Nanobody mutations against an Ignavibacteriota sorting domain

The starting design was a nanobody that the modelling could not place confidently on its target, a secretion system C-terminal sorting domain-containing protein from Ignavibacteriota (possibly one domain of it). All structures and binding effects here, however plausible, were computed rather than measured.

Target: MSQVRRLKQIDFDGTFSYSNEVGVDYKVPVSYSLEQNFPNPFNPETEISFSLAKSDNVTLKVYNILGSEVATLVNEFLEAGKHTIKFNASDLTSGVYLYTIKSGNFTATRKMILMK

Starting nanobody: QVQLVESGGGSVQAGGSLRLSCAASGSTGRIRPNAWFRQAPGKGREGVAVIMDVTEYADAVKGRFTISQDNAKNTLYLQMNSLKPEDTAMYYCAAFFLDSDGDVPTPNFIYRYWGQGTQVTVSS

A model of the two together, with the target as the first chain:
Amino acid sequence: MSQVRRLKQIDFDGTFSYSNEVGVDYKVPVSYSLEQNFPNPFNPETEISFSLAKSDNVTLKVYNILGSEVATLVNEFLEAGKHTIKFNASDLTSGVYLYTIKSGNFTATRKMILMK
Amino acid sequence: QVQLVESGGGSVQAGGSLRLSCAASGSTGRIRPNAWFRQAPGKGREGVAVIMDVTEYADAVKGRFTISQDNAKNTLYLQMNSLKPEDTAMYYCAAFFLDSDGDVPTPNFIYRYWGQGTQVTVSS
């Protein structure tokens, strides 16, 4: 069955079973990306979104600016498509942090600012 | 193209003070030294102080060390007070530069520019 997927409710699991209408299989060309967290600055919660061109094992880790890992947000197999991860930094002090994704050969790092 | 040169190291007795400087020269553009690291014999390089949007210090130096910048002179400073023998190390200045394709994060990947180091030795 080919279905149009509900974009917001779907972690790109390969079906749009909840659509109002019968459609064709969706094929969304997705490239790898890591987005800037939002909100930024944040207190103490933010969201980090990224896109995967291929399903793979993914790590998303947070480091302080001195280079120490302070959190692991993702360490699992994820399907291709867009993903959004919530991050709660209640345990961290205000400051600048880095978040780094790795998925196969794709890596990317961005800066985020915690302002409690 | 960017060169970082540290100065101000030396030998001092415990309880003493030193002020390190790091001057940047060359095609600096947007590159500013903004971090101090240190490496004691037989140990890995560790972060000491960083100034960016906020200032951060390693726990071992909080309250004793102060990092500051003079952006007009493209110079970074580290005021080190109440020095202890465990502060003995080679001190390096570094400049943060995160380009768009960052690799697996280690201290070296986010600080692309490093000085040659200045030795600080604190005797009992």

Numbering runs sequentially along each chain rather than following an antibody scheme. Every mutation was in the nanobody.

Round 1. Valine 50 was changed to phenylalanine and tyrosine 57 to asparagine, both in CDR2 and without known contacts. The pair was computed to be unfavorable. The pose remained uncertain, leaving no contacts to explain why.

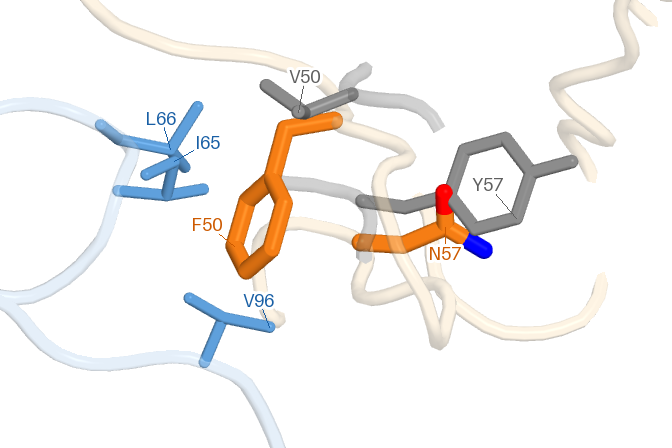
Valine 50 to phenylalanine and tyrosine 57 to asparagine with target Ile65, Leu66 and Val96, old side chains in gray, new in orange and target residues in blue. Here and below, any dashes link polar atoms that lie close in one sampled model; the description keeps to bonds found in a majority of the models.

Round 2. The starting design, with its contacts undefined, received methionine 52 to leucine in CDR2, plus aspartate 103 to tyrosine and isoleucine 110 to proline in CDR3. Superior by the score, this became the running best. A pose emerged, with Leu52 against target Ile65 and Lys111, Tyr103 against target Ala108 and Arg110, and Pro110 against target Leu98 and Thr109. New packing and a stiffer loop may both have helped.

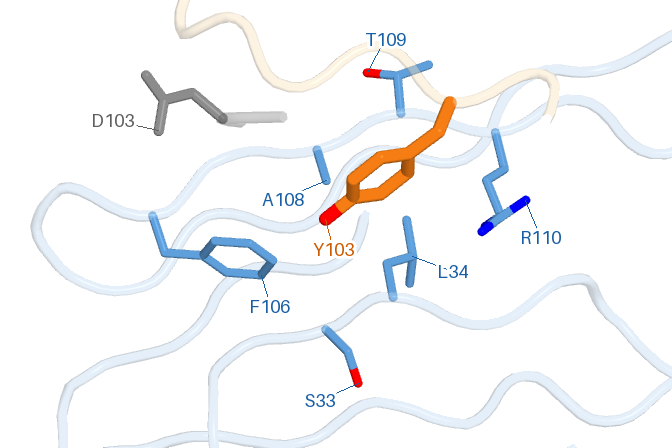
Aspartate 103 to tyrosine, with the old binder laid onto the new pose, beside target Ala108 and Arg110.

Round 3. In CDR3, aspartate 99 went to glycine and glycine 102 to arginine. Asp99 had no steady contact, and Gly102 grazed target residues 109 to 111. The mutations were computed to be favorable and were carried forward. The pose shifted, and Gly99 and Asp101 formed backbone hydrogen bonds with target Thr109 and Thr107, respectively. Arg102 only brushed the target, so this strand-like pairing probably mattered more than its side chain.

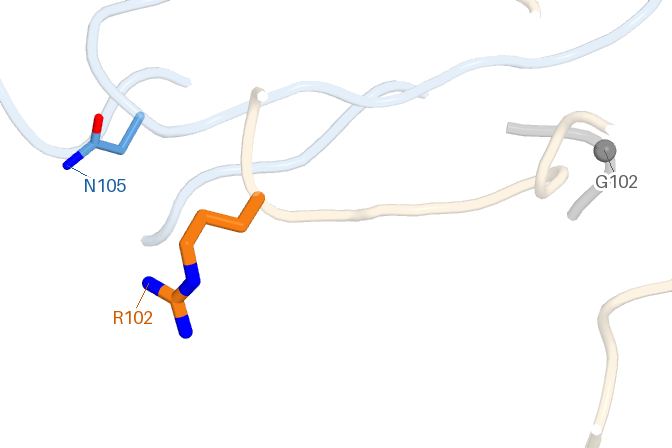
Glycine 102 to arginine, with the old binder laid onto the new pose, beside target Asn105.

Round 4. Aspartate 101 became lysine and proline 110 became tyrosine. Asp101 had supplied the backbone bond to target Thr107, while Pro110 rested on target Tyr63 and Thr100. The result was far inferior by the score. No reliable pose remained, perhaps because tyrosine crowded the proline's site or lysine brought positive charge to an already basic surface.

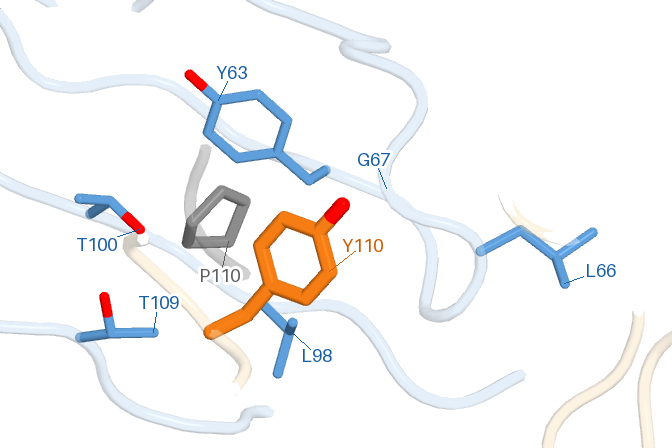
Proline 110 to tyrosine, with target Tyr63, Leu98 and Thr100.

Round 5. This round combined aspartate 53 to tyrosine with glycine 99 to leucine. Asp53 in CDR2 had formed a salt bridge with target Lys111, and Gly99 had bonded to target Thr109. The combination was computed to be strongly unfavorable, and the nanobody could no longer be placed. Losing the charge pair or adding bulk beside the paired backbone could each account for that.

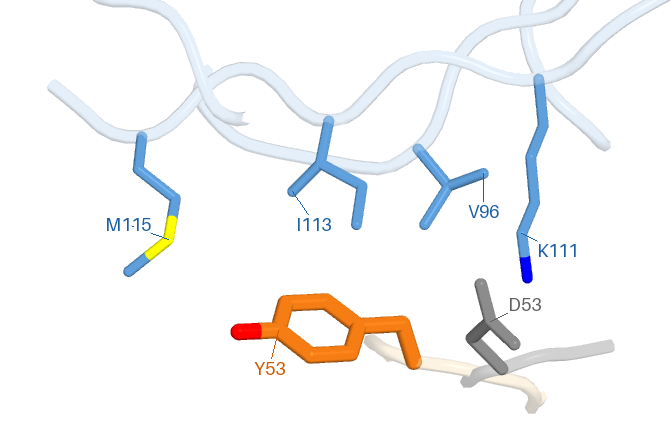
Aspartate 53 to tyrosine, with target Val96, Lys111 and Ile113.

Round 6. Serine 100 went to lysine, arginine 102 to tyrosine and tyrosine 103 to proline. The first two had only skimmed the target, whereas Tyr103 lay against target Lys102, Asn105 and Thr107, with a backbone bond to Asn105. By the score, the variant was inferior. Lys100 reached the backbone of target Tyr32, but Pro103 kept little contact. Proline lacks a backbone NH and may have disturbed this stretch.

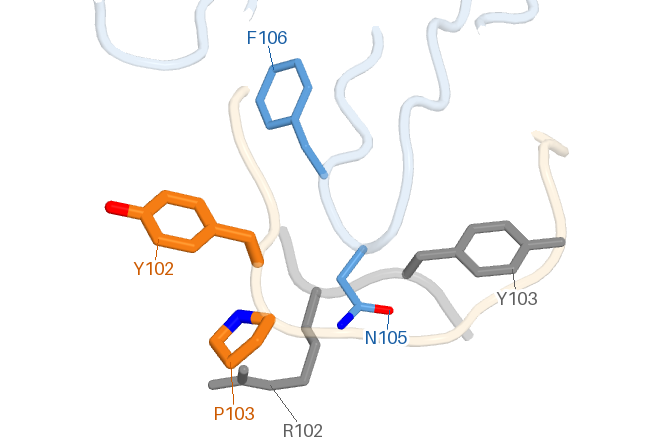
Tyrosine 103 to proline and arginine 102 to tyrosine, with the old binder laid onto the new pose, beside target Asn105 and Phe106.

Round 7. Phenylalanine 96 was changed to leucine and valine 104 to glycine, both in CDR3. Phe96 had touched target Leu98, and Val104 had no stable partner. Far superior by the score, this design became the running best. Leu96 kept its contact, Arg102 settled on target Tyr32 and Phe106, and Thr106 met target Thr107, while Tyr103 released target Lys102 and Asn105. A smaller residue at 96 or added flexibility at 104 may have let the loop seat better.

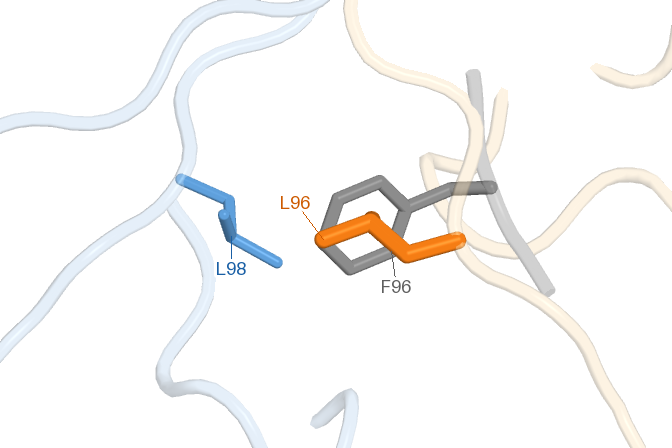
Phenylalanine 96 to leucine, with target Leu98.

Round 8. Aspartate 101 became threonine, arginine 102 serine and glycine 104 tryptophan. Asp101 had bonded to target Thr107, Arg102 had lain on target Tyr32 and Phe106, and Gly104 had no steady contact. The score was essentially unchanged, so the running best stayed. Thr101 preserved the backbone bond, while Ser102 and Trp104 touched only lightly. These side chains apparently had considerable freedom.

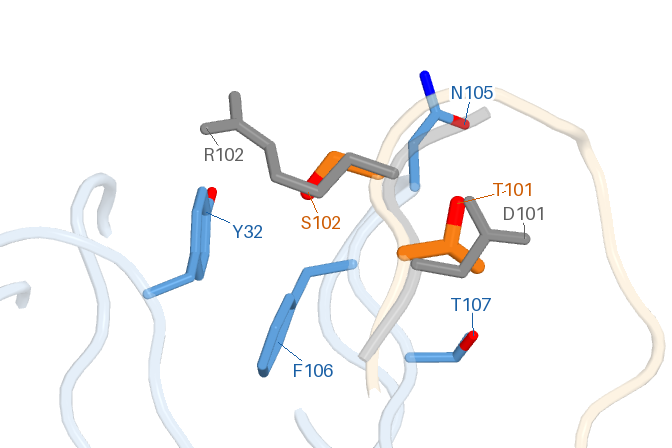
Arginine 102 to serine and aspartate 101 to threonine, with target Tyr32, Phe106 and Thr107.

Round 9. Serine 100, which contacted target Phe106 and Ala108, went to threonine, and threonine 106, on target Thr107, went to valine. The pair was computed to be neutral and was not retained. Thr100 kept Phe106, while Val106 touched target Lys102, Asn105 and Thr107. Both substitutions were conservative, which probably explains the tolerance.

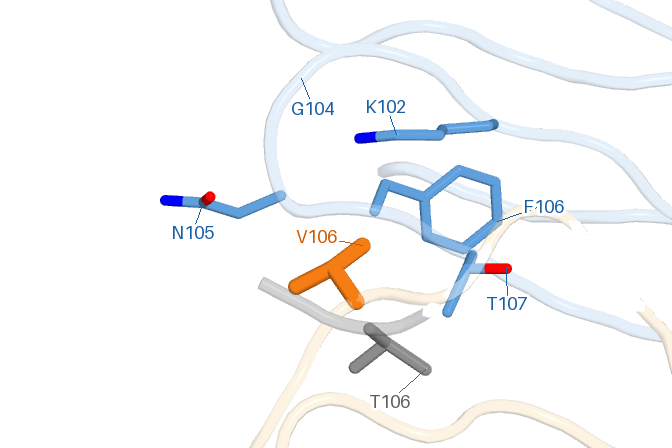
Threonine 106 to valine, with target Lys102, Asn105 and Thr107.

Round 10. Threonine 106 to valine was now paired with phenylalanine 109 to leucine. Thr106 had touched target Thr107, and Phe109 had covered target Tyr63 and Gly67. This pairing was computed to be unfavorable. Leu109 merely grazed Gly67, and neighboring Asn108 lost its hydrogen bonds to target Thr59 and Tyr63. Since Val106 had been tolerated before, losing the aromatic ring was the likelier cause.

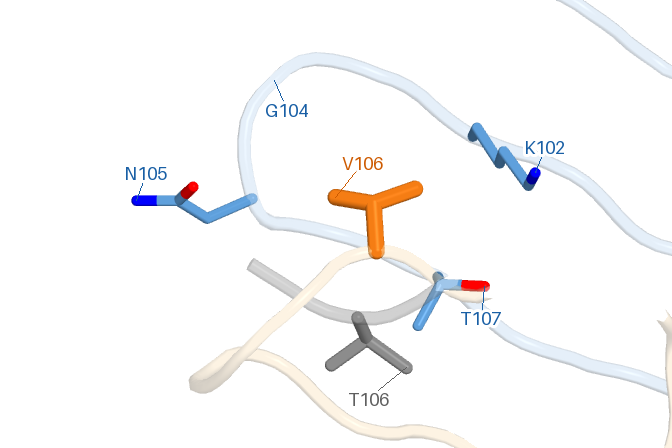
Threonine 106 to valine, with target Lys102 and Thr107.

Round 11. Leucine 96, on target Leu98, reverted to phenylalanine, and tyrosine 111 became methionine. Tyr111 had packed against target Ile65 and hydrogen-bonded to its backbone. The score rated this design far inferior. Phe96 still met Leu98, but Met111 scarcely reached Ile65 and had no hydroxyl to offer. Both the lost tyrosine and the restored bulk at 96 may have contributed.

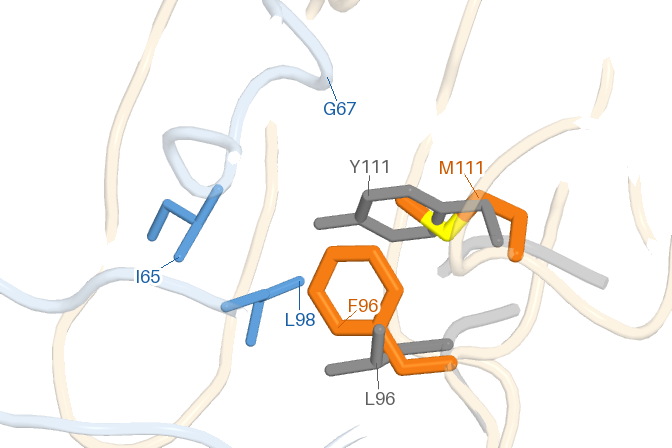
Tyrosine 111 to methionine and leucine 96 to phenylalanine, with target Ile65, Gly67 and Leu98.

Round 12. Aspartate 101 went to proline and asparagine 108 to tyrosine. Asp101 had bonded to target Thr107, while Asn108 had bonded to target Thr59 and Tyr63 and touched target Lys102. The computed effect was negligible, and the running best stood. Pro101 lost the backbone bond, but Ser100 gained a hydrogen bond to the same target residue, possibly compensating. Tyr108 kept the Tyr63 and Lys102 contacts, suggesting that the Thr59 bond was dispensable.

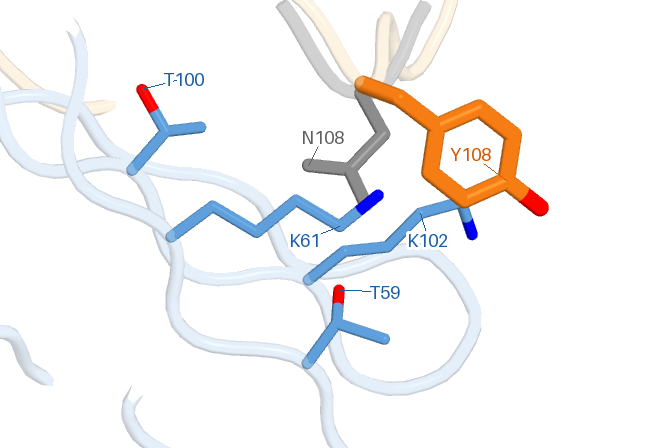
Asparagine 108 to tyrosine, with target Thr59, Lys61 and Lys102.

Round 13. Glycine 99 and aspartate 101 each became serine, and tyrosine 111 became leucine. They had hydrogen-bonded to the backbones of target Thr109, Thr107 and Ile65, respectively. Together the mutations were computed to be strongly unfavorable, leaving no dependable pose. Position 101 had already accepted threonine and proline, so suspicion fell mainly on 99 and 111.

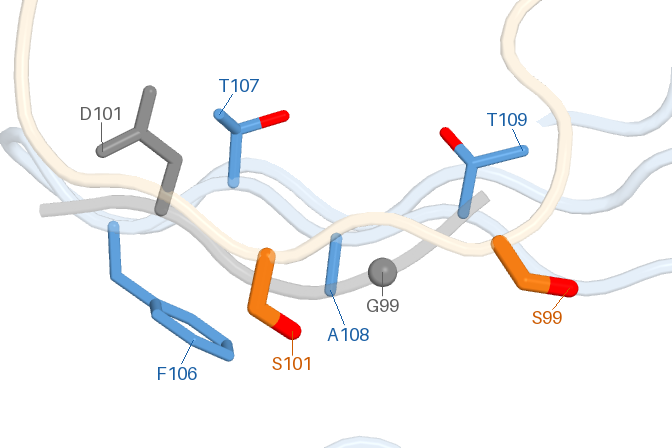
Aspartate 101 to serine and glycine 99 to serine, with target Thr107, Ala108 and Thr109.

Round 14. Phenylalanine 97, which brushed target Thr109, went to isoleucine, and phenylalanine 109, on target Tyr63 and Gly67, went to proline. The design proved inferior by the score. Ile97 remained peripheral, but Pro109 made no steady contact, and Asn108 again lost both hydrogen bonds. The ring at 109 seemed to brace its neighbor.

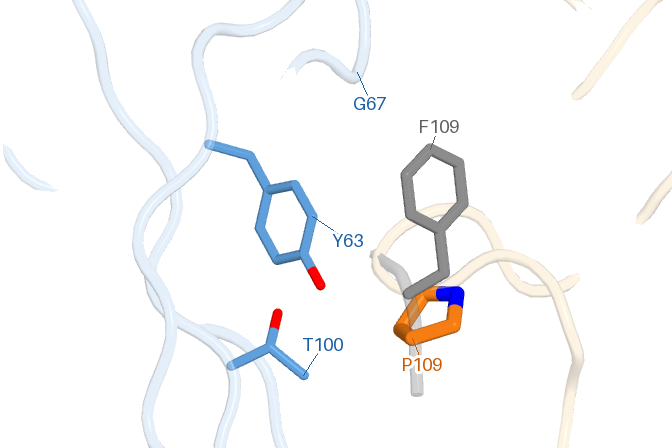
Phenylalanine 109 to proline, with target Tyr63, Gly67 and Thr100.

Round 15. Serine 100 and arginine 102 were both changed to isoleucine. Ser100 had touched target Phe106 and Ala108, and Arg102 target Tyr32 and Phe106. The variant roughly tied the running best and was set aside. Both isoleucines kept the same partners, suggesting that neither hydroxyl nor charge was needed here.

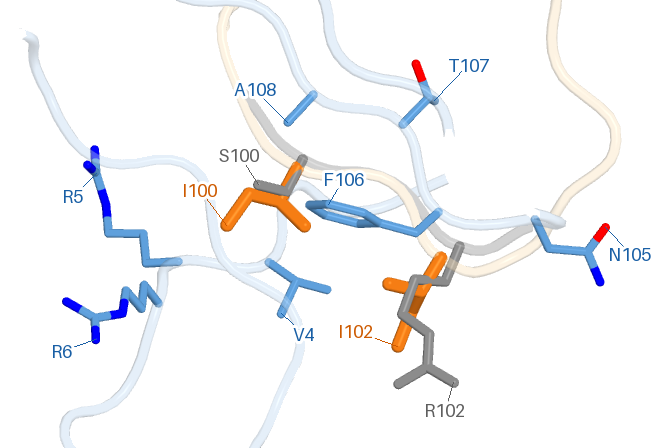
Serine 100 to isoleucine and arginine 102 to isoleucine, with target Phe106, Thr107 and Ala108.

Round 16. Asparagine 108 became tryptophan and phenylalanine 109 became arginine. Asn108 had engaged target Thr59, Tyr63 and Lys102, and Phe109 target Tyr63 and Gly67. The mutations were computed to be unfavorable. Trp108 found no stable contact, and Arg109 only skimmed Tyr63. Tryptophan may have been too large, although every replacement of Phe109 had cost position 108 its bonds.

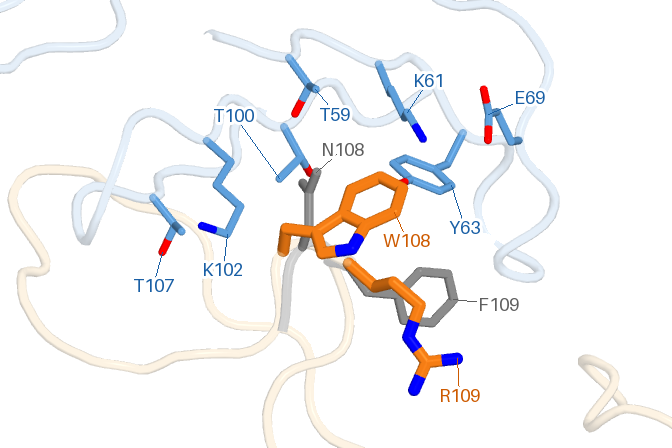
Asparagine 108 to tryptophan and phenylalanine 109 to arginine, with target Thr59, Tyr63 and Lys102.

The overall best came from round 7 and carried the mutations of rounds 2, 3 and 7. It was far superior to the start by the score, with a confidently predicted interface.

Final nanobody: QVQLVESGGGSVQAGGSLRLSCAASGSTGRIRPNAWFRQAPGKGREGVAVILDVTEYADAVKGRFTISQDNAKNTLYLQMNSLKPEDTAMYYCAALFLGSDRYGPTPNFPYRYWGQGTQVTVSS

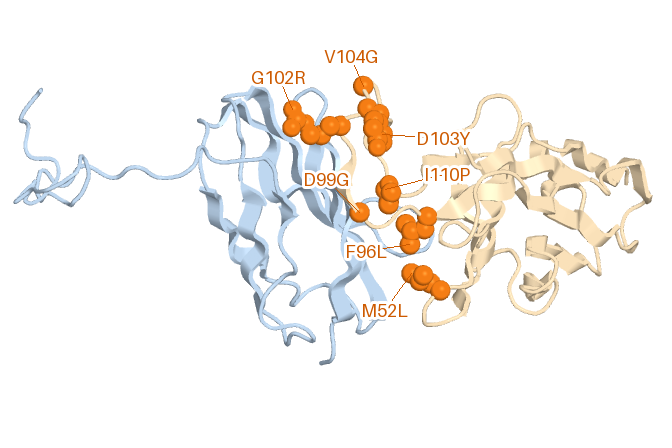
The whole final complex, with the target pale blue, the binder pale orange and side chains that differ from the start as orange spheres.

The predictions favored a binder that paired its CDR3 backbone with the target strand at Thr107 and Thr109, with glycine at binder position 99. They also favored covering the target's Ile65 to Gly67 loop, which the final design did with Phe37, Val50, Leu52, Glu56, Phe109 and Tyr111. Aromatic side chains appeared most useful at binder 109, against target Tyr63, and at 111, where tyrosine both packed and hydrogen-bonded. Compact Leu96 and Pro110 suited target Leu98, and acidic Asp53 complemented target Lys111.

Binder positions 100 to 102, 104 and 106 tolerated several substitutions without predicted gain, and 108 accepted tyrosine. The predictions argued against adding a side chain at 99, adding bulk at 96 or 110, removing the charge at 53, or giving up the rings at 109 and 111. Because mutations always came in groups, each of these preferences remains an inference.